Q: The target is the HD domain of ribonuclease Y from Borrelia garinii subsp. bavariensis.

Target sequence: VLSHSKETAIIGEILAKEMKLDPIVVKRACLLHDIGKGMESISENSEGHAITGAELAQSCGESEIVVNAIAAHHNEVKPESLEAIVVQIADAISAS

Starting minibinder: MKEREDVTLKIKIEYIEDEDGDEYIKVTVIIESDDGDPVVVGVFEAPATLDGRIELARELAKFLRSIASRYSIRSLTAEVIQ

Computed backbone of the complex, before any changes:
């Protein structure tokens, strides 16, 4: 069984290709979307990992589209691209 | 051919267990115009297996491309229902 982030990336790549979006951006954002979970012991709630992960990705030089997709995947930040919305959909589809 | 309507696209995603204990994923696509009532325009179901979720994603993406050719999508939101 694939990890959640890996499954999310597979599904997101499929969606992006069918929707004529950038599958590389979507796949990367999907793989990274939960990187903030390592900070959960510091955060007061699970909602923080999307924002914390986006801050980490930004500090590591990820593109603005990838950073926004990570930040927005729990709807606490407005998605600024269709790629960000595809990441949300892929995350939801993979969360069984 | 009429002008495309400007709409908000909502995608509702549910995980459902049937009477036999099998888990399914259900995706409901809803279109809302600025002043109109929400309308369900698509429903997709698949087993909650990896293969089922992948196939559902393919069908959903094809449908969303079809919707995008018919409507001007002003915004899109996605929501998981537990």
């Amino acid at each position: 069984v694939l990890s959640h982030s890996k499954e999310t990336a597979i599904i997101g790549e499929i969606l992006a290709k069918e929707m004529k979006l950038d599958p590389i951006v979507v796949k990367r954002a999907c793989l990274l979307h939960d990187i903030g979970k390592g900070m959960e012991s510091i955060s007061e709630n699970s909602e923080g990992h999307a924002i914390t992960g986006a801050e980490l990705a930004q500090s590591c030089g990820e593109s603005e589209i990838v950073v926004n997709a990570i930040a927005a995947h729990h709807n606490e930040v407005k998605p600024e691209s269709l790629e960000a919305i595809v990441v949300q959909i892929a995350d939801a589809i993979s969360a069984s | 051919m009429k002008e495309r309507e400007d709409v908000t696209l909502k995608i509702k995603i549910e995980y459902i267990e049937d009477e036999d204990g099998d888990e399914y994923i259900k995706v409901t696509v809803i279109i809302e115009s600025d002043d109109g009532d929400p309308v369900v325009v698509g429903v997709f179901e698949a087993p909650a297996t990896l293969d089922g979720r992948i196939e559902l994603a393919r069908e959903l993406a094809k449908f969303l491309r079809s919707i995008a050719s018919r409507y001007s999508i002003r915004s899109l939101t996605a929501e998981v229902i537990q």

A: Every structure and outcome here is a computed prediction about the interface, not a laboratory measurement.

Q: The first trial puts A48E into the binder. Is that stronger, weaker or no change?

A: No real change is predicted, so the starting design stays. Position 48 sits in a binder loop, where neither alanine nor glutamate makes a steady contact with the target.

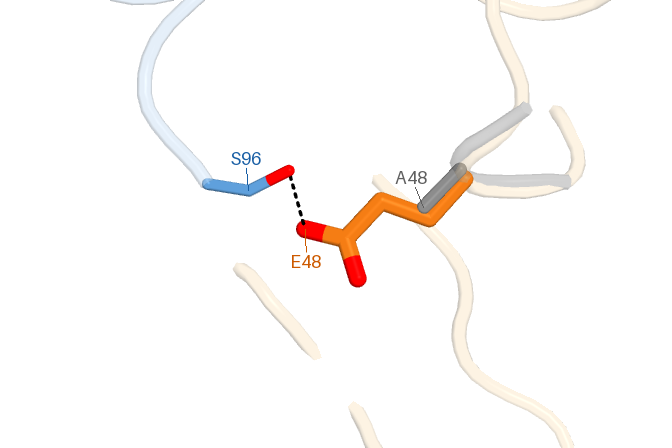
A48E is shown with the old side chain in gray, the new one in orange and target S96 in blue. In every panel, a dashed line is a polar contact in that particular model; the discussion ignores those that don't recur across predictions.

Q: L60E: keep or toss, binding-wise?

A: Either, as predicted binding is about the same, and it is not carried forward. L60, in the binder's helix, only grazes target I89 and I93, and glutamate only grazes target L15. Binder I13, I25 and R53 lose some contact with target I89 or I93, at no apparent cost.

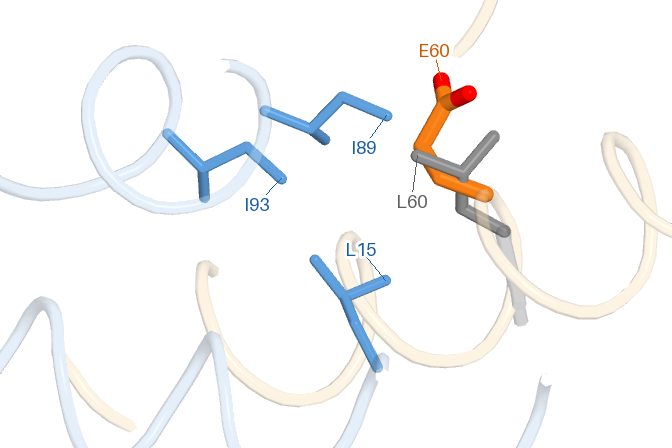
L60E is shown with target L15, I89 and I93.

Q: Does R53Y cost us anything in binding?

A: Yes, predicted binding is weaker, so arginine stays. From the binder's helix, R53 forms a salt bridge with target E7, hydrogen-bonds to the backbone of target I93 and lies against I93 and S94. The tyrosine variant cannot be placed reliably on the target. Losing the positive charge opposite E7 is a plausible cause.

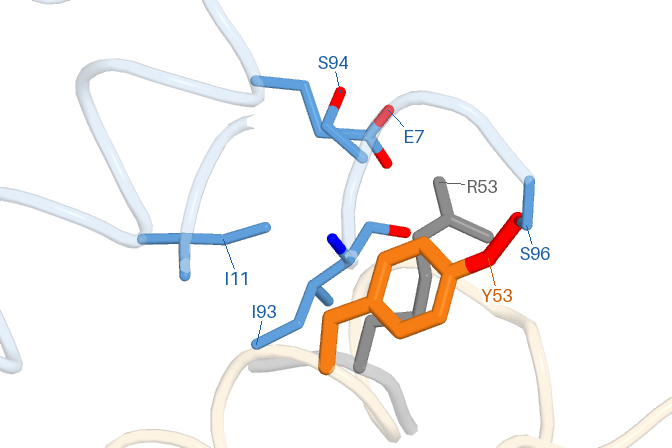
R53Y is shown with target E7, I11, I93, S94 and S96.

Q: Where does R58E fall: stronger, weaker or unchanged?

A: Essentially unchanged in the prediction, and it is not adopted. Both arginine and glutamate at this helix position rest against target I14. That contact probably uses the carbon stem both side chains have, which would explain why reversing the charge matters little.

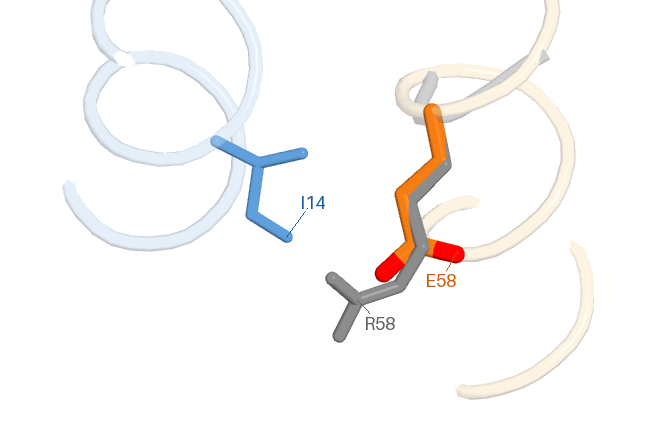
R58E is shown with target I14.

Q: Keep or toss A78V?

A: Keep; predicted binding improves, making this the best design so far. On the binder's fourth strand, alanine just brushes target N75, Q88 and I89. Valine packs against I89, and there is now a backbone hydrogen bond to N75. The larger nonpolar side chain probably fills space that alanine leaves open.

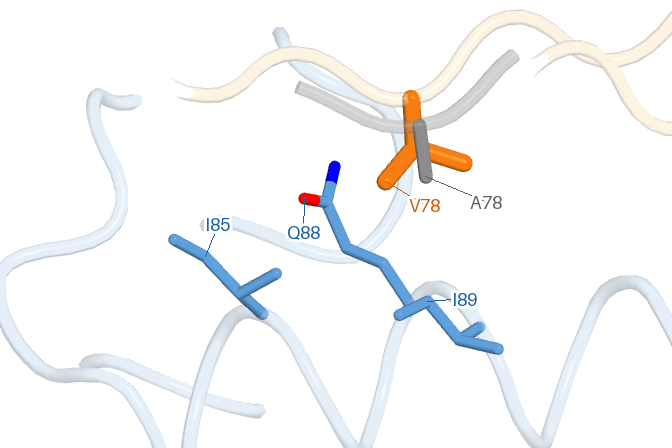
A78V is shown with target I85, Q88 and I89.

Q: Is there a binding cost to adding V80H?

A: No, it brings a large predicted gain and joins A78V in the best design so far. Both valine and histidine, further along the fourth strand, sit against target A92, so the local contact does not explain the gain. Elsewhere, binder I13 picks up target I93, and binder R53 gains a hydrogen bond to the backbone of target S94. Binder Y15 loses its hydrogen bonds to the backbone of target I93 and A95. The binder may be settling differently against this end of the target.

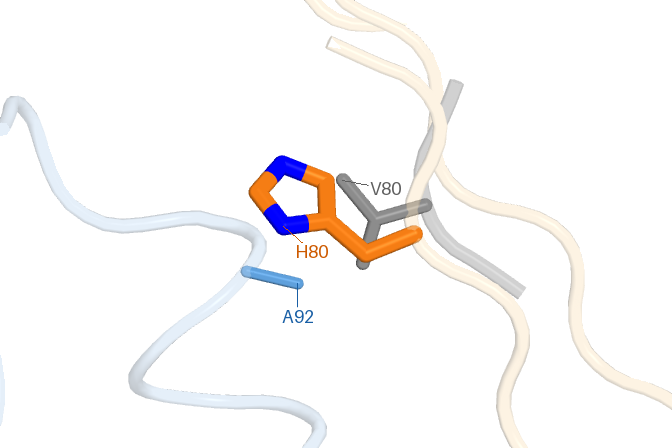
V80H is shown with target A92.

Q: Does L50F+I54L make a stronger binder, a weaker one, or neither?

A: A much weaker one, by prediction, so both are dropped. In the binder's helix, L50 contacts target L2 and E7, whereas phenylalanine contacts E7 and I10. I54 touches target I10 and I14, whereas leucine keeps only I14. Binder R53 also loses its salt bridge to target E7. The ring may disturb that pairing, but neither substitution can be blamed alone.

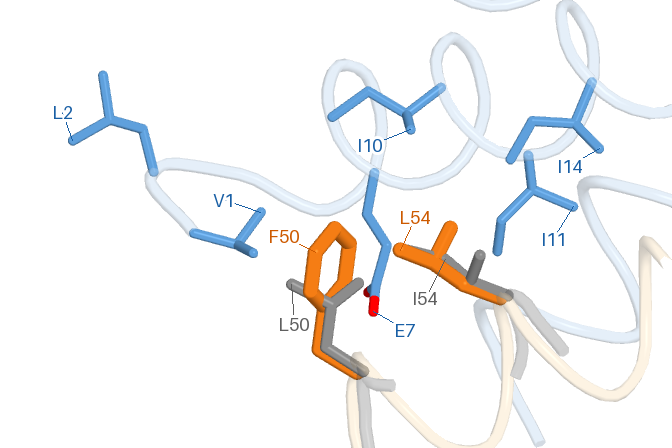
L50F+I54L is shown with target V1, L2, E7, I10, I11 and I14.

Q: Is A57F one to keep or toss?

A: Toss; modelled binding is far worse. A57 lies in the binder's helix against target L15, and with phenylalanine there is no dependable bound arrangement. The likely reading is that the helices approach closely here, leaving room for a methyl group but not a ring.

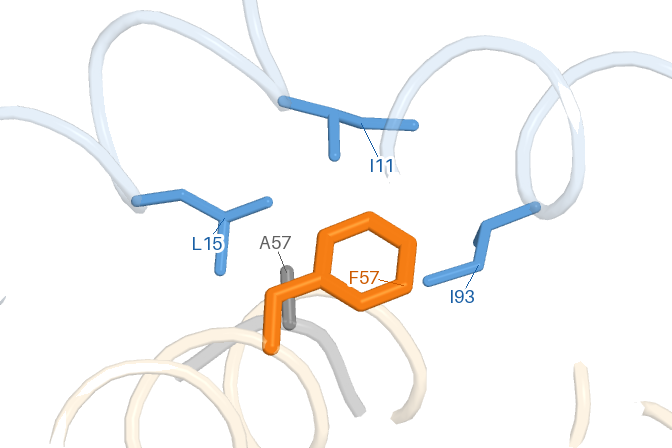
A57F is shown with target I11, L15 and I93.

Q: Do we give up any binding with K62H?

A: Yes, predicted binding falls, and lysine is retained. K62 reaches from the binder's helix to lie against target E18, which histidine hardly meets. A long, positive side chain probably suits that acidic neighbor better than a shorter, mostly neutral ring.

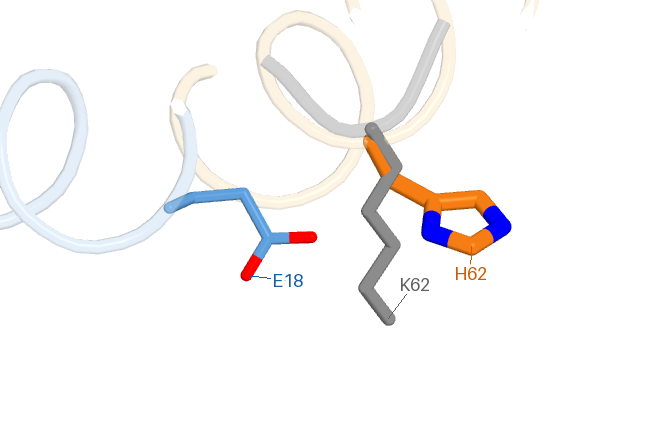
K62H is shown with target E18.

Q: How does I25V sort: stronger, weaker or no change?

A: Weaker in the prediction, so isoleucine stays. On the binder's second strand, I25 lightly touches target I93, while valine contacts target S96. Binder Y15 also meets S96, and binder R53 trades its hydrogen bond to the backbone of target S94 for one to S96. These shifts do not clearly explain the loss.

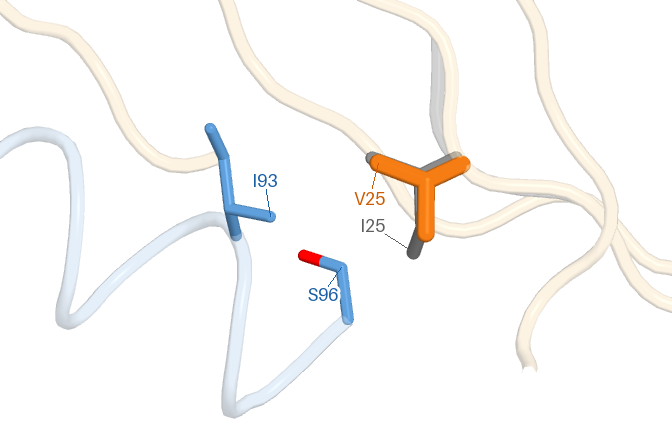
I25V is shown with target I93 and S96.

Q: I54V+A61G: keep or toss?

A: Toss; binding is predicted to worsen. Both substitutions shrink side chains in the binder's helix. Valine keeps target I14 but loses I10, and glycine only skims target L15, E18 and M19, where alanine nestles. Binder R65 also loses its hydrogen bond to the backbone of target E18. Thinner packing or glycine's tendency to loosen helices could be responsible, though the two substitutions are not separated here.

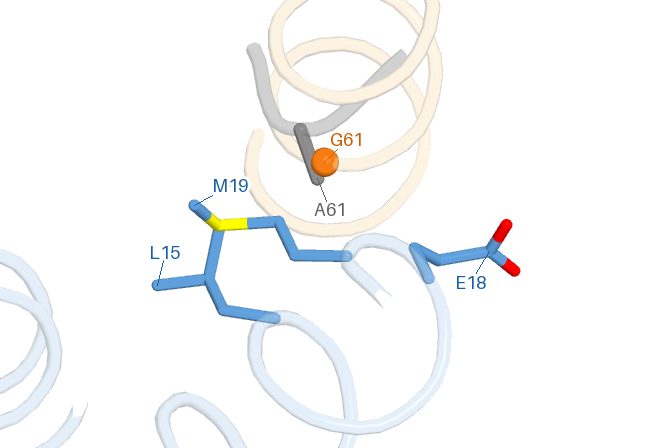
A61G is shown with target L15, E18 and M19.

Q: Does L64N cost any binding?

A: Yes, the predicted loss is large, and leucine stays. L64, in the binder's helix, makes a hydrophobic contact with target M19. The asparagine variant has no trustworthy placement on the target. A shorter, polar amide is presumably a poor partner for methionine.

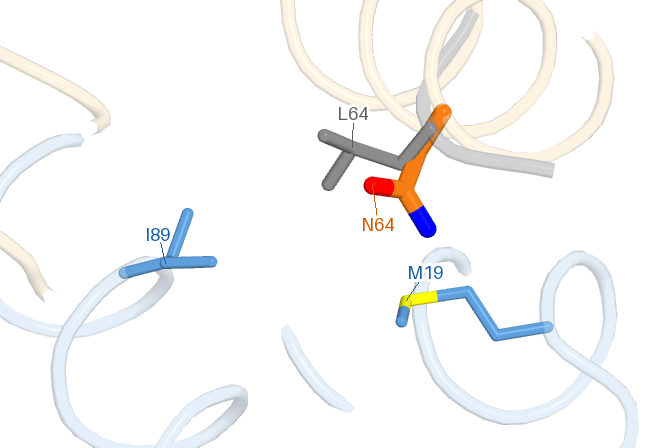
L64N is shown with target M19 and I89.

Q: Stronger, weaker or the same with R65Q?

A: Weaker, as modelled, so it is set aside. R65 in the binder's helix forms a salt bridge with target E18, hydrogen-bonds to its backbone and touches target M19. Glutamine keeps the hydrogen bond and the M19 contact, but the salt bridge goes, as does binder K62's packing against E18. Pairing with E18 seems to outweigh any repulsion between arginine and nearby target K20.

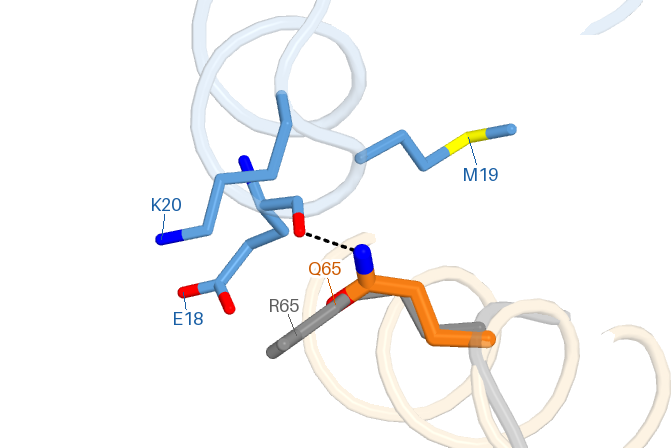
R65Q is shown with target E18, M19 and K20.

Q: For binding, should we keep or toss A57Y?

A: Toss; predicted binding drops sharply. Alanine fits against target L15, while tyrosine, like phenylalanine, leaves the complex without a reliable structure. Both rings faring so poorly supports the inference that this helix position has little spare room.

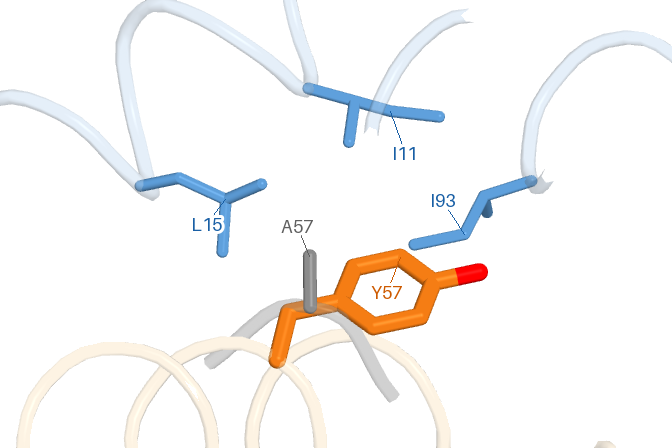
A57Y is shown with target I11, L15 and I93.

Q: Does R53K+L76R cost us anything?

A: No cost; predicted binding holds about level, and the best design so far is unchanged. Lysine preserves the salt bridge to target E7, the packing against target I93 and the hydrogen bond to the S94 backbone, though not the one to I93. Set beside R53Y, this suggests that positive charge matters there. On the binder's fourth strand, L76 touches target I85, and arginine reaches both I85 and L82, probably with its carbon stem. One substitution could be masking the effect of the other.

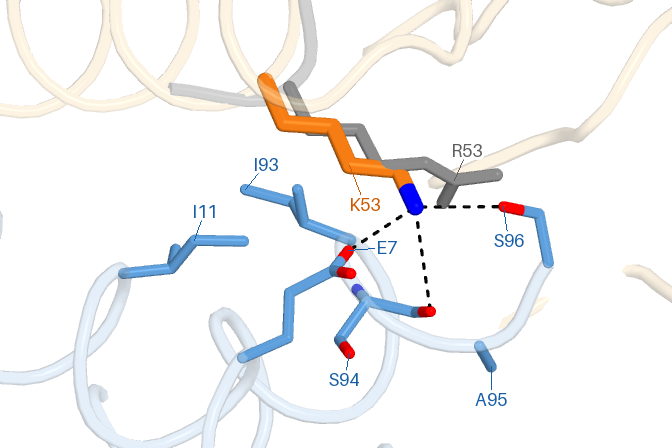
R53K is shown with target E7, I11, I93, S94, A95 and S96.

Q: Which bin takes L76M+T77S: stronger, weaker or no change?

A: Stronger, by prediction, and both are carried forward. Methionine keeps leucine's contact with target I85 and adds L82. Next to it on the strand, neither threonine nor serine at 77 touches the target consistently. A flexible, nonpolar side chain plausibly suits this hydrophobic patch. Still, arginine reaches the same residues without a net gain, and M76 is never tried alone, so the credit belongs to the pair.

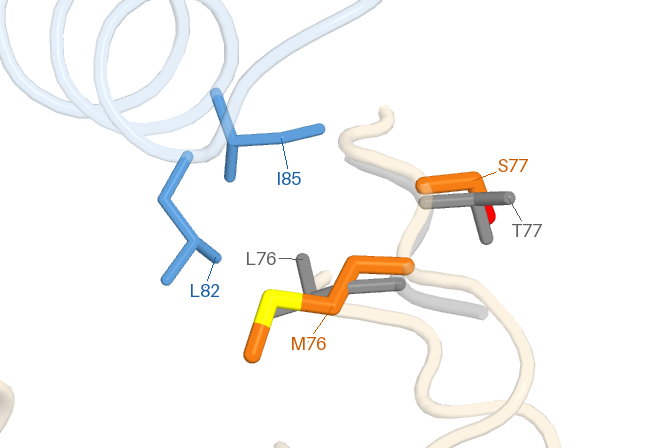
L76M+T77S is shown with target L82 and I85.

Q: Which design is best overall?

A: The one carrying L76M+T77S+A78V+V80H. It is predicted to bind far better than the starting design, and its interface is modelled with confidence.

Final sequence: MKEREDVTLKIKIEYIEDEDGDEYIKVTVIIESDDGDPVVVGVFEAPATLDGRIELARELAKFLRSIASRYSIRSMSVEHIQ

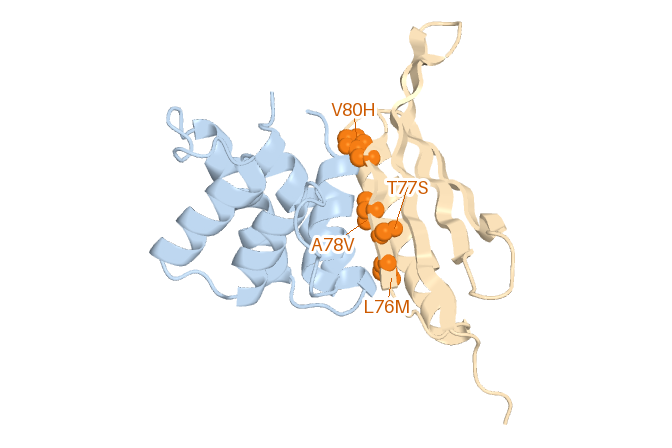
The whole final complex is shown with the target in pale blue, the binder in pale orange and the side chains that differ from the start as orange spheres.

Q: What does this target want from a binder?

A: The predictions favor close nonpolar packing on the target's helices, flanked by positive charges. Along the binder's helix, that means small alanines at 57 and 61 against target L15, isoleucine at 54 against target I10 and I14, and leucine at 64 against target M19. The charges come from arginine, or perhaps lysine, at binder position 53 facing target E7, and from binder K62 and R65 near target E18.

On the binder's fourth strand, where all the predicted gains arise, they favor valine at 78 against target I89, histidine at 80 against target A92, and methionine at 76, accompanied by serine at 77, against target L82 and I85.

In the binder, they weigh most heavily against aromatic rings at 57, polar asparagine at 64 and the L50F+I54L pair. They also disfavor giving up the positive charge at 53, 62 or 65, shortening I25, and trimming 54 and 61 together.